The starting design was a nanobody modelled against a DUF1795 domain-containing protein from Sphingomonadaceae, with its framework resting on a helical surface and CDR3 reaching across to the neighboring strands. All structures and binding effects described here are computational estimates that would require testing at the bench.

Target sequence: MIHTASGFRFPAQVAGFTRMKERGSDPSGEYVAIGYERQIGQDDQIIVRIAIVHLVDMTAAEHYTIMKSVAMSHFSAVSVLSETRFSIGGQPDIPGYRGVFAGERGDHSWRFSLTTVDFGFWDGRLASAYPAGRAREAESALDGLLSAFRWQRPVTRVE

Starting binder: QVQLVESGGGLVQAGGSLRLSCAASGFISNIYRMGWYRQAPGKEREFVAAINWSDGSTYYADSVKGRFTISRDNAKNTVYLQMNSLKPEDTAVYYCAVVKQFGDDIFFFIPYWGQGTQVTVSS

Predicted structure:
């Protein structure tokens, strides 16, 4: 699948993840979100939402900050495990912001990973929540996804 | 598209109160939450308070709990921030934010900022 406005590519499979059928988009074509799923452990799966979006007057750091507050509100007893700046290697330098946090929901311990990526005109967002007991496997799968995904800088103009 | 207009900022002495307002207009369907963030000089923008649009659940940063109260008027697509017992550390530009949920899928959120309103608390 290709997001027409940005030219960003969403492969059917990548790094052991499979693209889900459901997607979000807006009428302007300035937003698309695609779900990817992968088995982890015996009976668990990880779902990651990958979005490409144009945000007016909002930096990738600000994008991260507002989405962090949305993500944290789904849990109680929330703590921040890590927050880092990074660049996606092997491609043109593309800055990003990543957080991992822990929280409680439904009598279970969870982790949530949030990443925003600055492609210039377009931002990327990856969001995933997973059981705390599967964090090592889930975070390894997400790292593999980030490494294997062909992060091409999206087109800055739509004709 | 979505337009956010903040008002109510100003200069106030420590211990004083201010009430911020933010009205959303334009393409305003599917509001998931509205909230407030602030940015002091030389600092990154930080979360202050938010309210979920459907059920009115509220969230506060620890630094403002007990002093600030967020409320809403769904009919006017407006959120309010009552700021009491203000401290010099509350000095910042306060930004209204709205998060929209696109379509019926609750995992698809789009955030927007307002232009900001200055709050200055003098000692």
């Amino acid at each position: 699948m290709i997001h027409t406005a940005s030219g960003f590519r969403f492969p059917a499979q990548v790094a052991g993840f499979t693209r889900m059928k459901e997607r979000g988009s807006d009428p302007s074509g300035e937003y698309v979100a695609i779900g990817y799923e992968r088995q982890i452990g015996q009976d668990d799966q990880i779902i990651v939402r990958i979005a490409i979006v144009h945000l007016v007057d909002m930096t990738a750091a600000e994008h991260y900050t507002i989405m962090k507050s949305v993500a944290m509100s789904h849990f109680s007893a929330v703590s921040v495990l890590s927050e880092t700046r990074f660049s996606i290697g092997g491609q043109p330098d593309i800055p990003g912001y990543r957080g991992v946090f822990a929280g409680e929901r439904g009598d279970h311990s969870w982790r949530f990973s949030l990443t925003t990526v600055d492609f210039g005109f377009w931002d990327g967002r990856l969001a995933s929540a997973y059981p705390a007991g599967r964090a090592r496997e889930a975070e390894s799968a997400l790292d593999g996804l980030l490494s294997a995904f062909r992060w091409q800088r999206p087109v800055t103009r739509v004709e | 598209q979505v337009q956010l207009v903040e008002s109510g900022g100003g200069l106030v002495q420590a211990g004083g109160s201010l009430r911020l307002s933010c009205a959303a207009s334009g393409f305003i369907s599917n509001i998931y939450r509205m909230g407030w963030y602030r940015q002091a000089p030389g600092k990154e923008r930080e979360f202050v308070a938010a309210i979920n649009w459907s059920d009115g659940s509220t969230y506060y940063a620890d630094s403002v709990k007990g002093r600030f109260t967020i409320s809403r008027d769904n009919a006017k697509n407006t959120v309010y921030l009552q700021m009491n017992s203000l401290k010099p550390e509350d000095t910042a530009v306060y930004y209204c934010a709205v998060v929209k949920q696109f379509g019926d899928d609750i995992f698809f959120f789009i955030p927007y900022w307002g232009q900001g309103t200055q709050v200055t608390v003098s000692s």

Binder Tyr37, Arg45, Phe47 and Trp113 lined the target helix from Glu62 to Ser69, while the backbone of binder Phe109 hydrogen-bonded to target Arg125. Numbering is sequential along each chain, and residues belong to the binder unless assigned to the target.

Round 1 tested D105Y in CDR3, where Asp105 formed a salt bridge with target Arg49 but lay near the like-charged target Glu22. The substitution was predicted to be tolerated, and the starting design remained the incumbent. Tyr105 packed against target Glu22, so relief of repulsion may have offset the lost salt bridge.

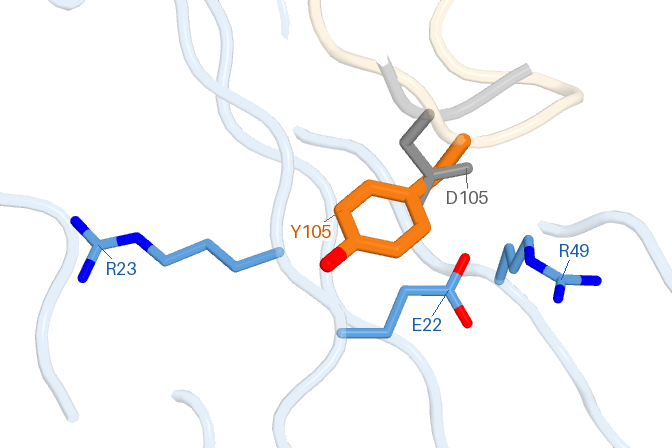
D105Y beside target Glu22 and Arg49, with the old side chain gray, the new one orange and target residues blue. The close-ups each come from a single predicted structure, whose polar contacts are dashed; the text follows the consensus of the predictions, so the two can differ.

Round 2 combined Y59M and P111R. Tyr59 in CDR2 touched target Ser73, and Pro111 in CDR3 nestled among target Leu55, Met58, Ile66 and Met67. Computed binding went down sharply. No reliable pose emerged, but a long, charged arginine probably suited that hydrophobic patch poorly.

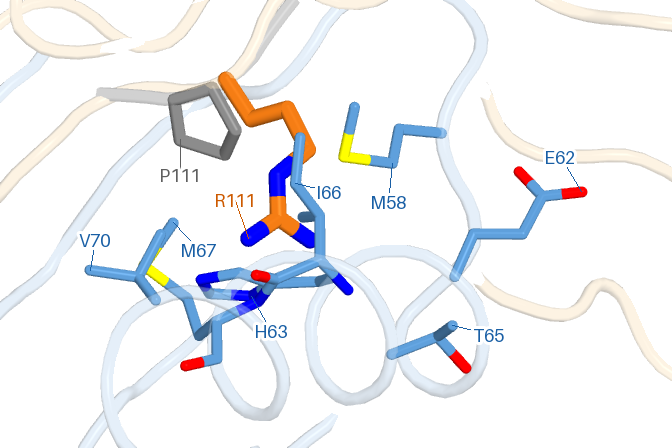
P111R, laid onto the earlier pose, near target Met58, Ile66 and Met67.

Round 3 introduced F102Y and F108S in CDR3. Phe102 had contacted target Ser25 and Asp26, and Phe108 target Arg23, Gly24, Ala33 and Arg49. The pair ranked better and was carried forward. Tyr102 lay against target Asp26 and Tyr31, while Ser108 only grazed the latter. Ile106 gained contact with target Phe75, and Phe107 gained packing with target Ala127 and a backbone hydrogen bond to target Arg125. The loop may have settled more favorably, though neither substitution could be credited alone.

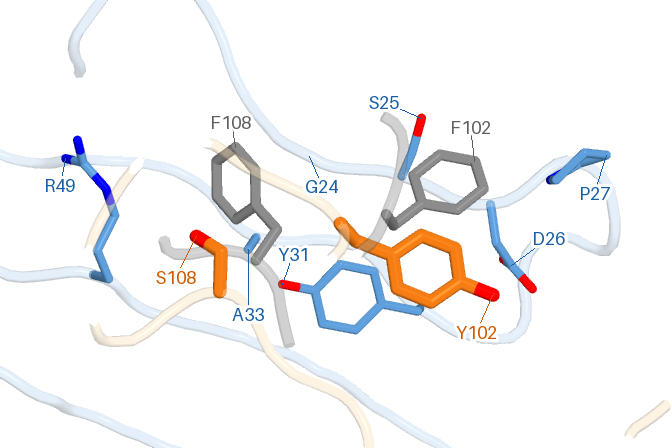
F108S and F102Y with target Asp26, Tyr31 and Arg49.

In round 4, S108I altered the serine next to target Tyr31, and P111I the proline in the hydrophobic patch. Predicted affinity decreased greatly, and the variant could not be placed with confidence. Either branched side chain might have disturbed the loop's shape.

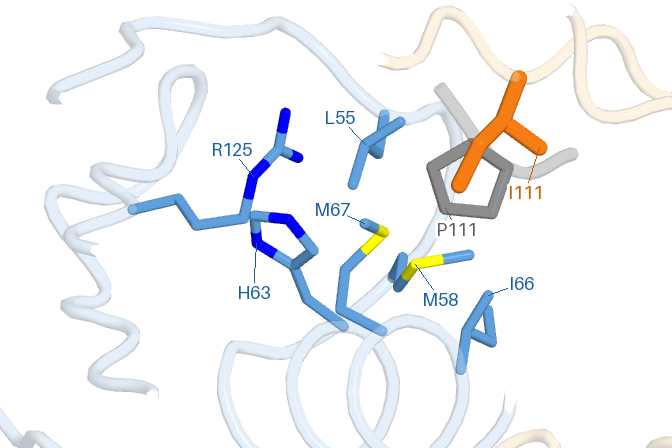
P111I among target Leu55, Met58, Ile66 and Met67.

Round 5 paired P111V, in the same patch, with F109L, which removed a ring lying against target Met67, Val70 and His74. The variant ranked far worse and again lacked a dependable pose. Proline loss was common to all three steep declines, suggesting that its compact ring or constrained backbone mattered.

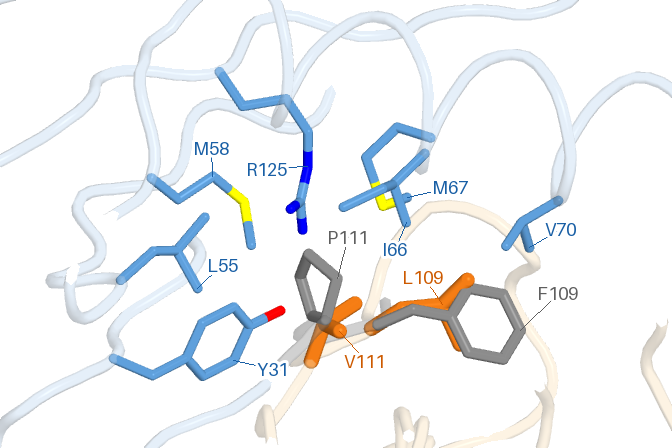
F109L and P111V near target Ile66, Met67 and Val70.

Round 6 made the single CDR1 substitution R33Q, where Arg33 hydrogen-bonded to target Ser73. Predicted affinity increased, and the variant became the incumbent. Gln33 only brushed target Val70 and Ser73, so the contacts did not explain the gain. A shorter, neutral side chain may have cost less to desolvate.

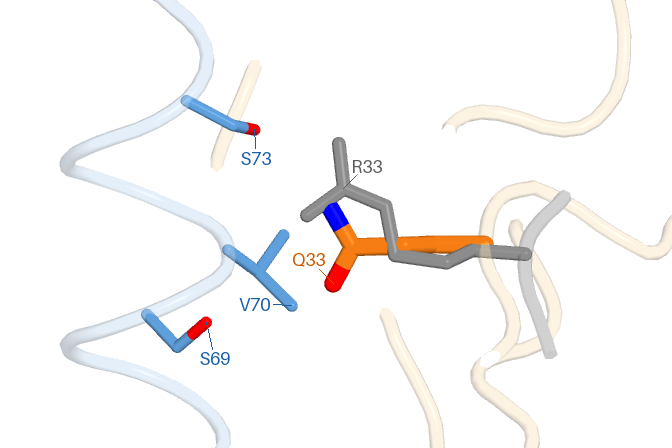
R33Q beside target Val70 and Ser73.

Round 7 tested I106L and F109Y. Ile106 rested on target His74 and Phe75, and Phe109 on target Met67 and Val70. Computed binding was essentially unchanged, and neither was kept. Leu106 retained only target His74, to which Tyr109 added a hydrogen bond, so a small loss and gain perhaps cancelled.

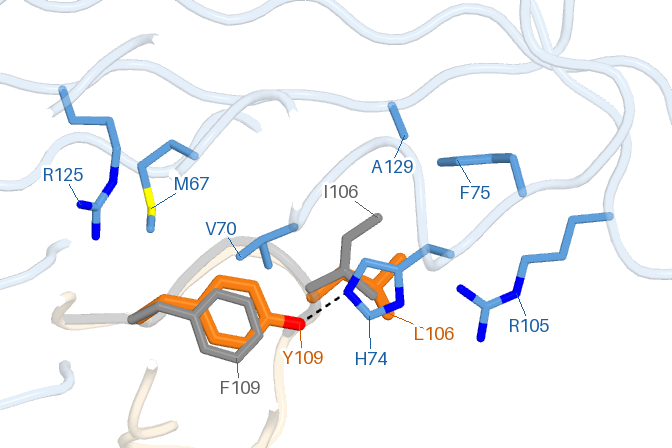
F109Y and I106L with target Met67, Val70, His74 and Phe75.

Round 8 combined F27W, at a CDR1 position without steady target contact, and Y112R, at a CDR3 position skimming target Met58. The pair was predicted to be damaging. Trp27 stayed unengaged, Arg112 lightly touched target Val56 and Met58, and Ile106 lost target Phe75. Charge beside nonpolar residues was one possible cause.

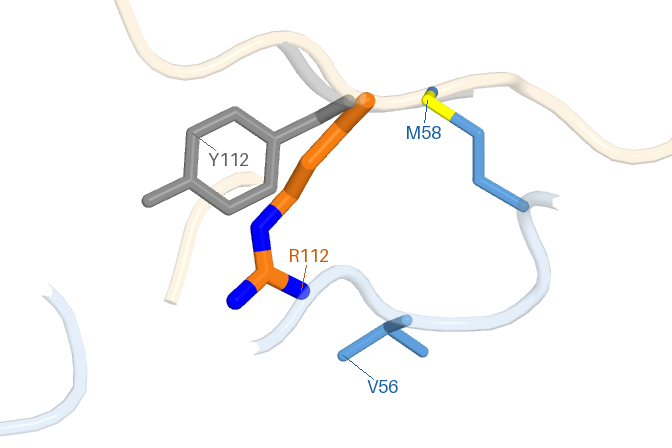
Y112R near target Val56 and Met58.

In round 9, Y32F accompanied P111V at the hydrophobic patch. Tyr32 in CDR1 had packed against target Val70 and His74, hydrogen-bonding to the latter. Computed binding went down steeply. Phe32 kept the packing without the bond, Val111 reached only target Ile66, and Tyr37 and Trp113 each lost an interaction with the helix. Valine apparently could not reproduce proline's fit, although the missing hydroxyl may have contributed.

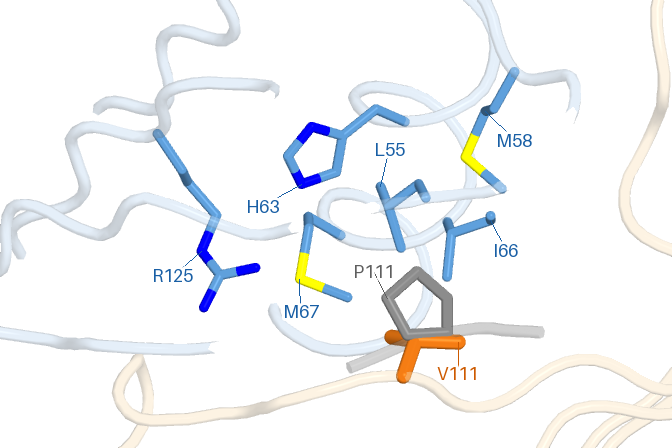
P111V with target Leu55, Met58, Ile66 and Met67.

Round 10 examined I106S alone, shortening the side chain that covered target His74 and Phe75. It ranked about level with the incumbent and was not adopted. Ser106 scarcely reached target His74, but Ser108 gained a hydrogen bond to target Tyr31 and Val99 met target Met67, possibly compensating for the lost packing.

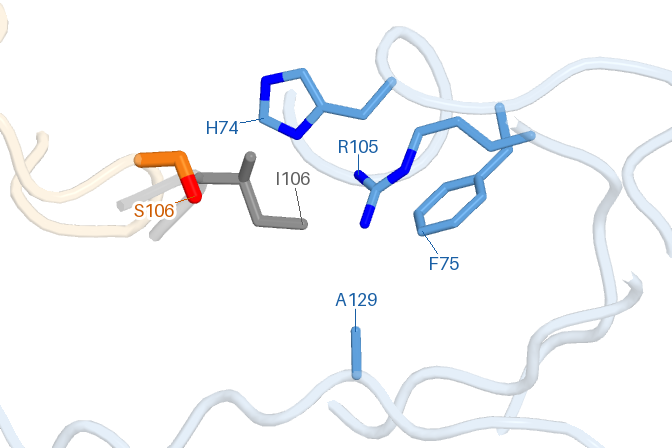
I106S beside target His74 and Phe75.

Round 11 joined the reversion Q33R, near target Val70 and Ser73, with I106P, over target His74 and Phe75. Predicted affinity decreased. Arg33 recovered its hydrogen bond to target Ser73, while Pro106 made little contact. Given round 6, arginine was the likelier cause, despite touching the target more than glutamine had.

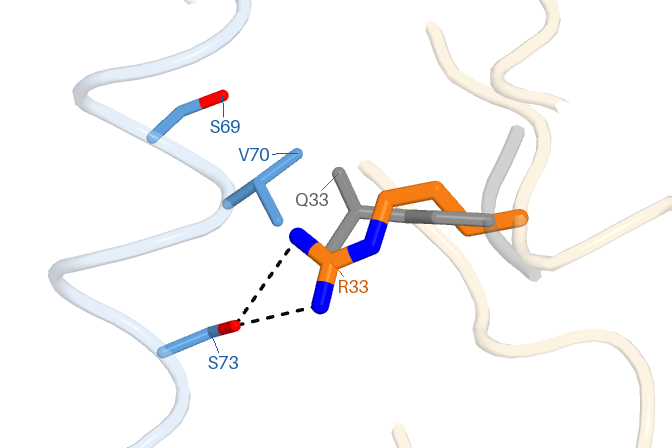
Q33R next to target Ser69, Val70 and Ser73.

Round 12 introduced V99L and S108F in CDR3, where Val99 sat against target Val70 and Ser108 grazed target Tyr31. The combination was predicted to be severely damaging. Leu99 kept its partner, and Phe108 spread over target Glu22, Arg23, Gly24, Ala33 and Arg49. These contacts offered no explanation, though either larger residue could have strained the loop.

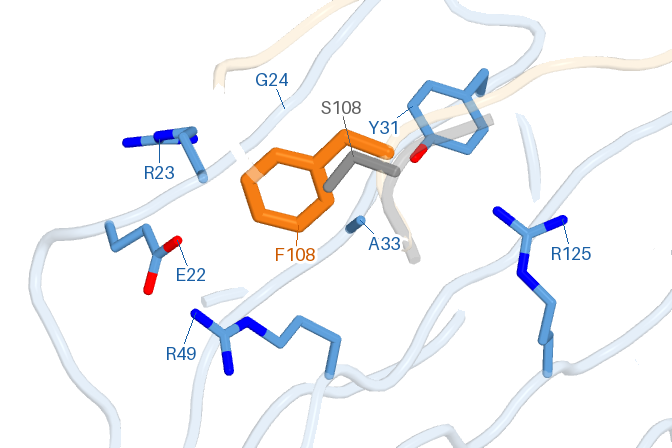
S108F with target Glu22, Gly24, Ala33 and Arg49.

Round 13 tested I106Q, over target His74 and Phe75, with I110V, against target Tyr31. Predicted affinity held steady, and the incumbent stayed. Gln106 made only glancing contacts, whereas Val110 kept target Tyr31 and added target Val53. Neither position seemed to require isoleucine.

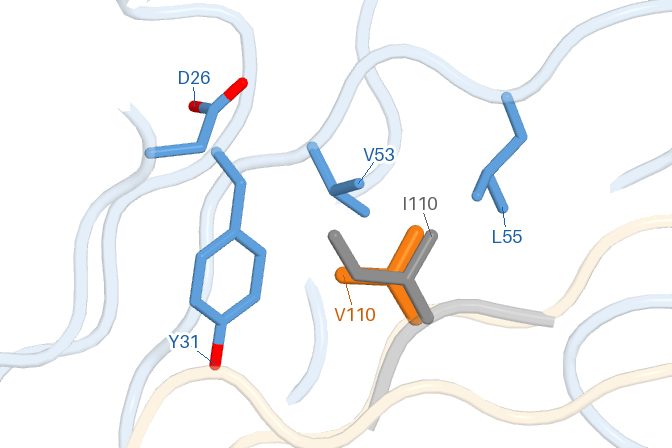
I110V near target Tyr31 and Val53.

Round 14 combined D104S and F109T in CDR3. Asp104 had no stable partner, while the Phe109 ring lay on target Met67 and Val70. Computed binding went up, and both were carried forward. Ser104 hydrogen-bonded to target Glu22. Thr109 gave up the ring's packing, but its backbone bonded to target Tyr31 as well as target Arg125. Elsewhere, Gln33 bonded to target Ser73 and Tyr32 lost target His74. The new hydrogen bonds, or less negative charge near target Glu22, may have helped, but the substitutions were not tested separately.

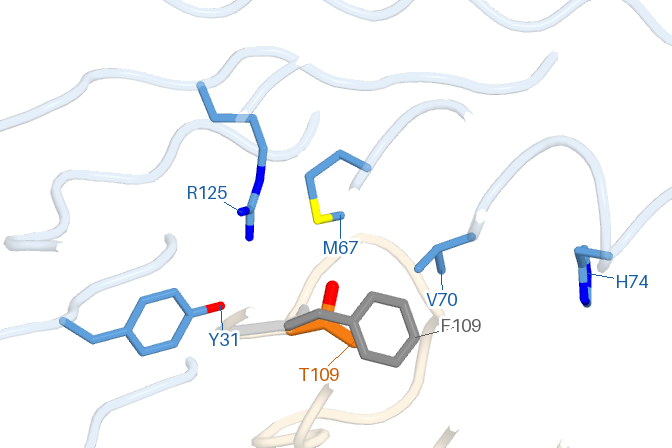
F109T among target Tyr31, Met67, Val70 and Arg125.

In round 15, I106P and I110R replaced residues touching target Ala71 and His74, and target Tyr31, respectively. The pair was predicted to be tolerated but was not retained. Pro106 kept target His74, and Arg110 formed salt bridges with target Asp26 and Glu30. Desolvation and the loss of Ser104's hydrogen bond may have absorbed any benefit.

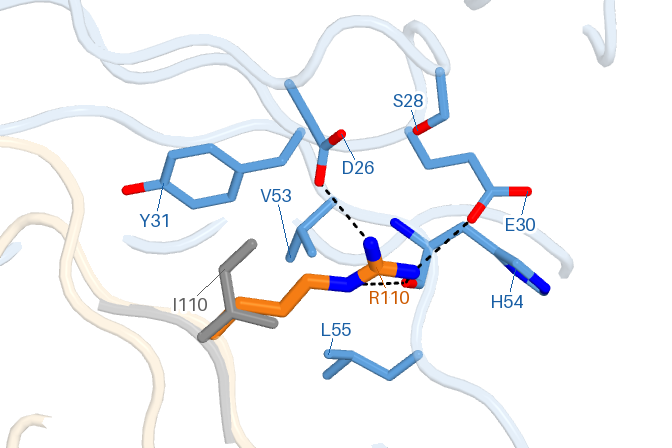
I110R with target Asp26, Glu30, Tyr31 and Val53.

Round 16 paired S54D, at a CDR2 position with no lasting contact, and S108F, whose serine now hydrogen-bonded to target Arg49. The ranking hardly moved, leaving the incumbent in place. Asp54 remained free, and Phe108 covered the same surface as in round 12. This pointed to Leu99 as the earlier liability, although the two backgrounds differed.

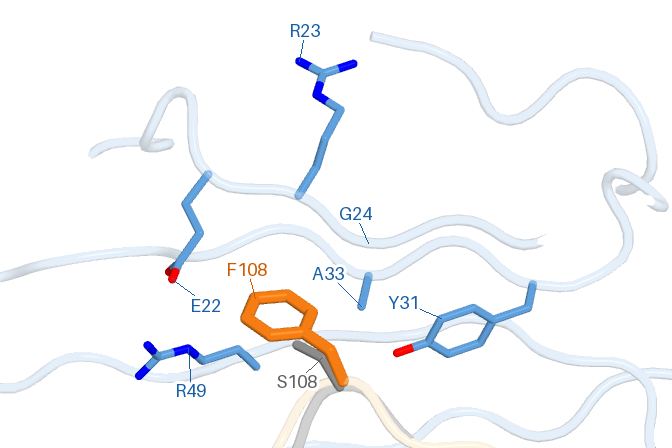
S108F beside target Glu22, Arg23 and Arg49.

Round 17 tested S108P and Y112F, replacing the serine bonded to target Arg49 and the tyrosine skimming target Met58. The variant ranked far worse. Phe112 behaved much like tyrosine, but Pro108 lay against target Val70 on the helix, and Ser104 lost its bond to target Glu22. Proline had probably redirected the loop.

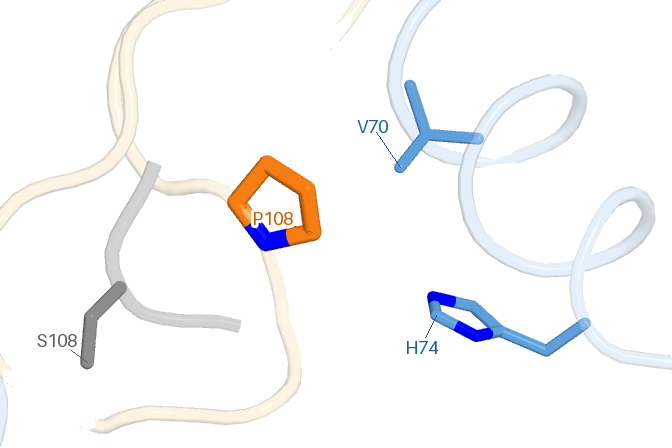
S108P near target Val70 and His74, with the old binder laid onto the new pose.

The best design overall came from round 14 and carried R33Q, F102Y, D104S, F108S and F109T. It ranked far better than the start and had a confidently predicted interface.

Final binder: QVQLVESGGGLVQAGGSLRLSCAASGFISNIYQMGWYRQAPGKEREFVAAINWSDGSTYYADSVKGRFTISRDNAKNTVYLQMNSLKPEDTAVYYCAVVKQYGSDIFSTIPYWGQGTQVTVSS

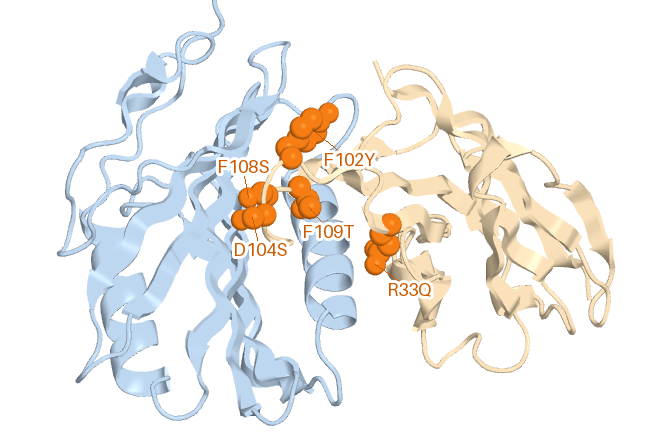
The final complex, with the target pale blue, the binder pale orange and side chains differing from the start as orange spheres.

For this target, the predictions favored keeping Pro111 in the patch formed by target Leu55, Met58, Ile66 and Met67. Every variant lacking it ranked far worse, although each carried a second substitution. Aromatic Tyr37, Phe47 and Trp113 lined the helix, Arg45 paired with target Glu62, and Phe107 covered the strands, but none of these was varied. The preferred CDR3 bonded to target Arg125 through the backbones of residues 107 and 109, with tyrosine at 102 and small polar side chains at 104, 108 and 109, all acquired in pairs. Neutral glutamine was favored over arginine at 33.

Binder positions 105, 106 and 110 accepted varied chemistry, and extra salt bridges or packing did not reliably raise predicted affinity. Besides replacing Pro111, the changes to avoid, as inferred from paired substitutions, were leucine at 99, proline at 108, and Trp27 together with Arg112.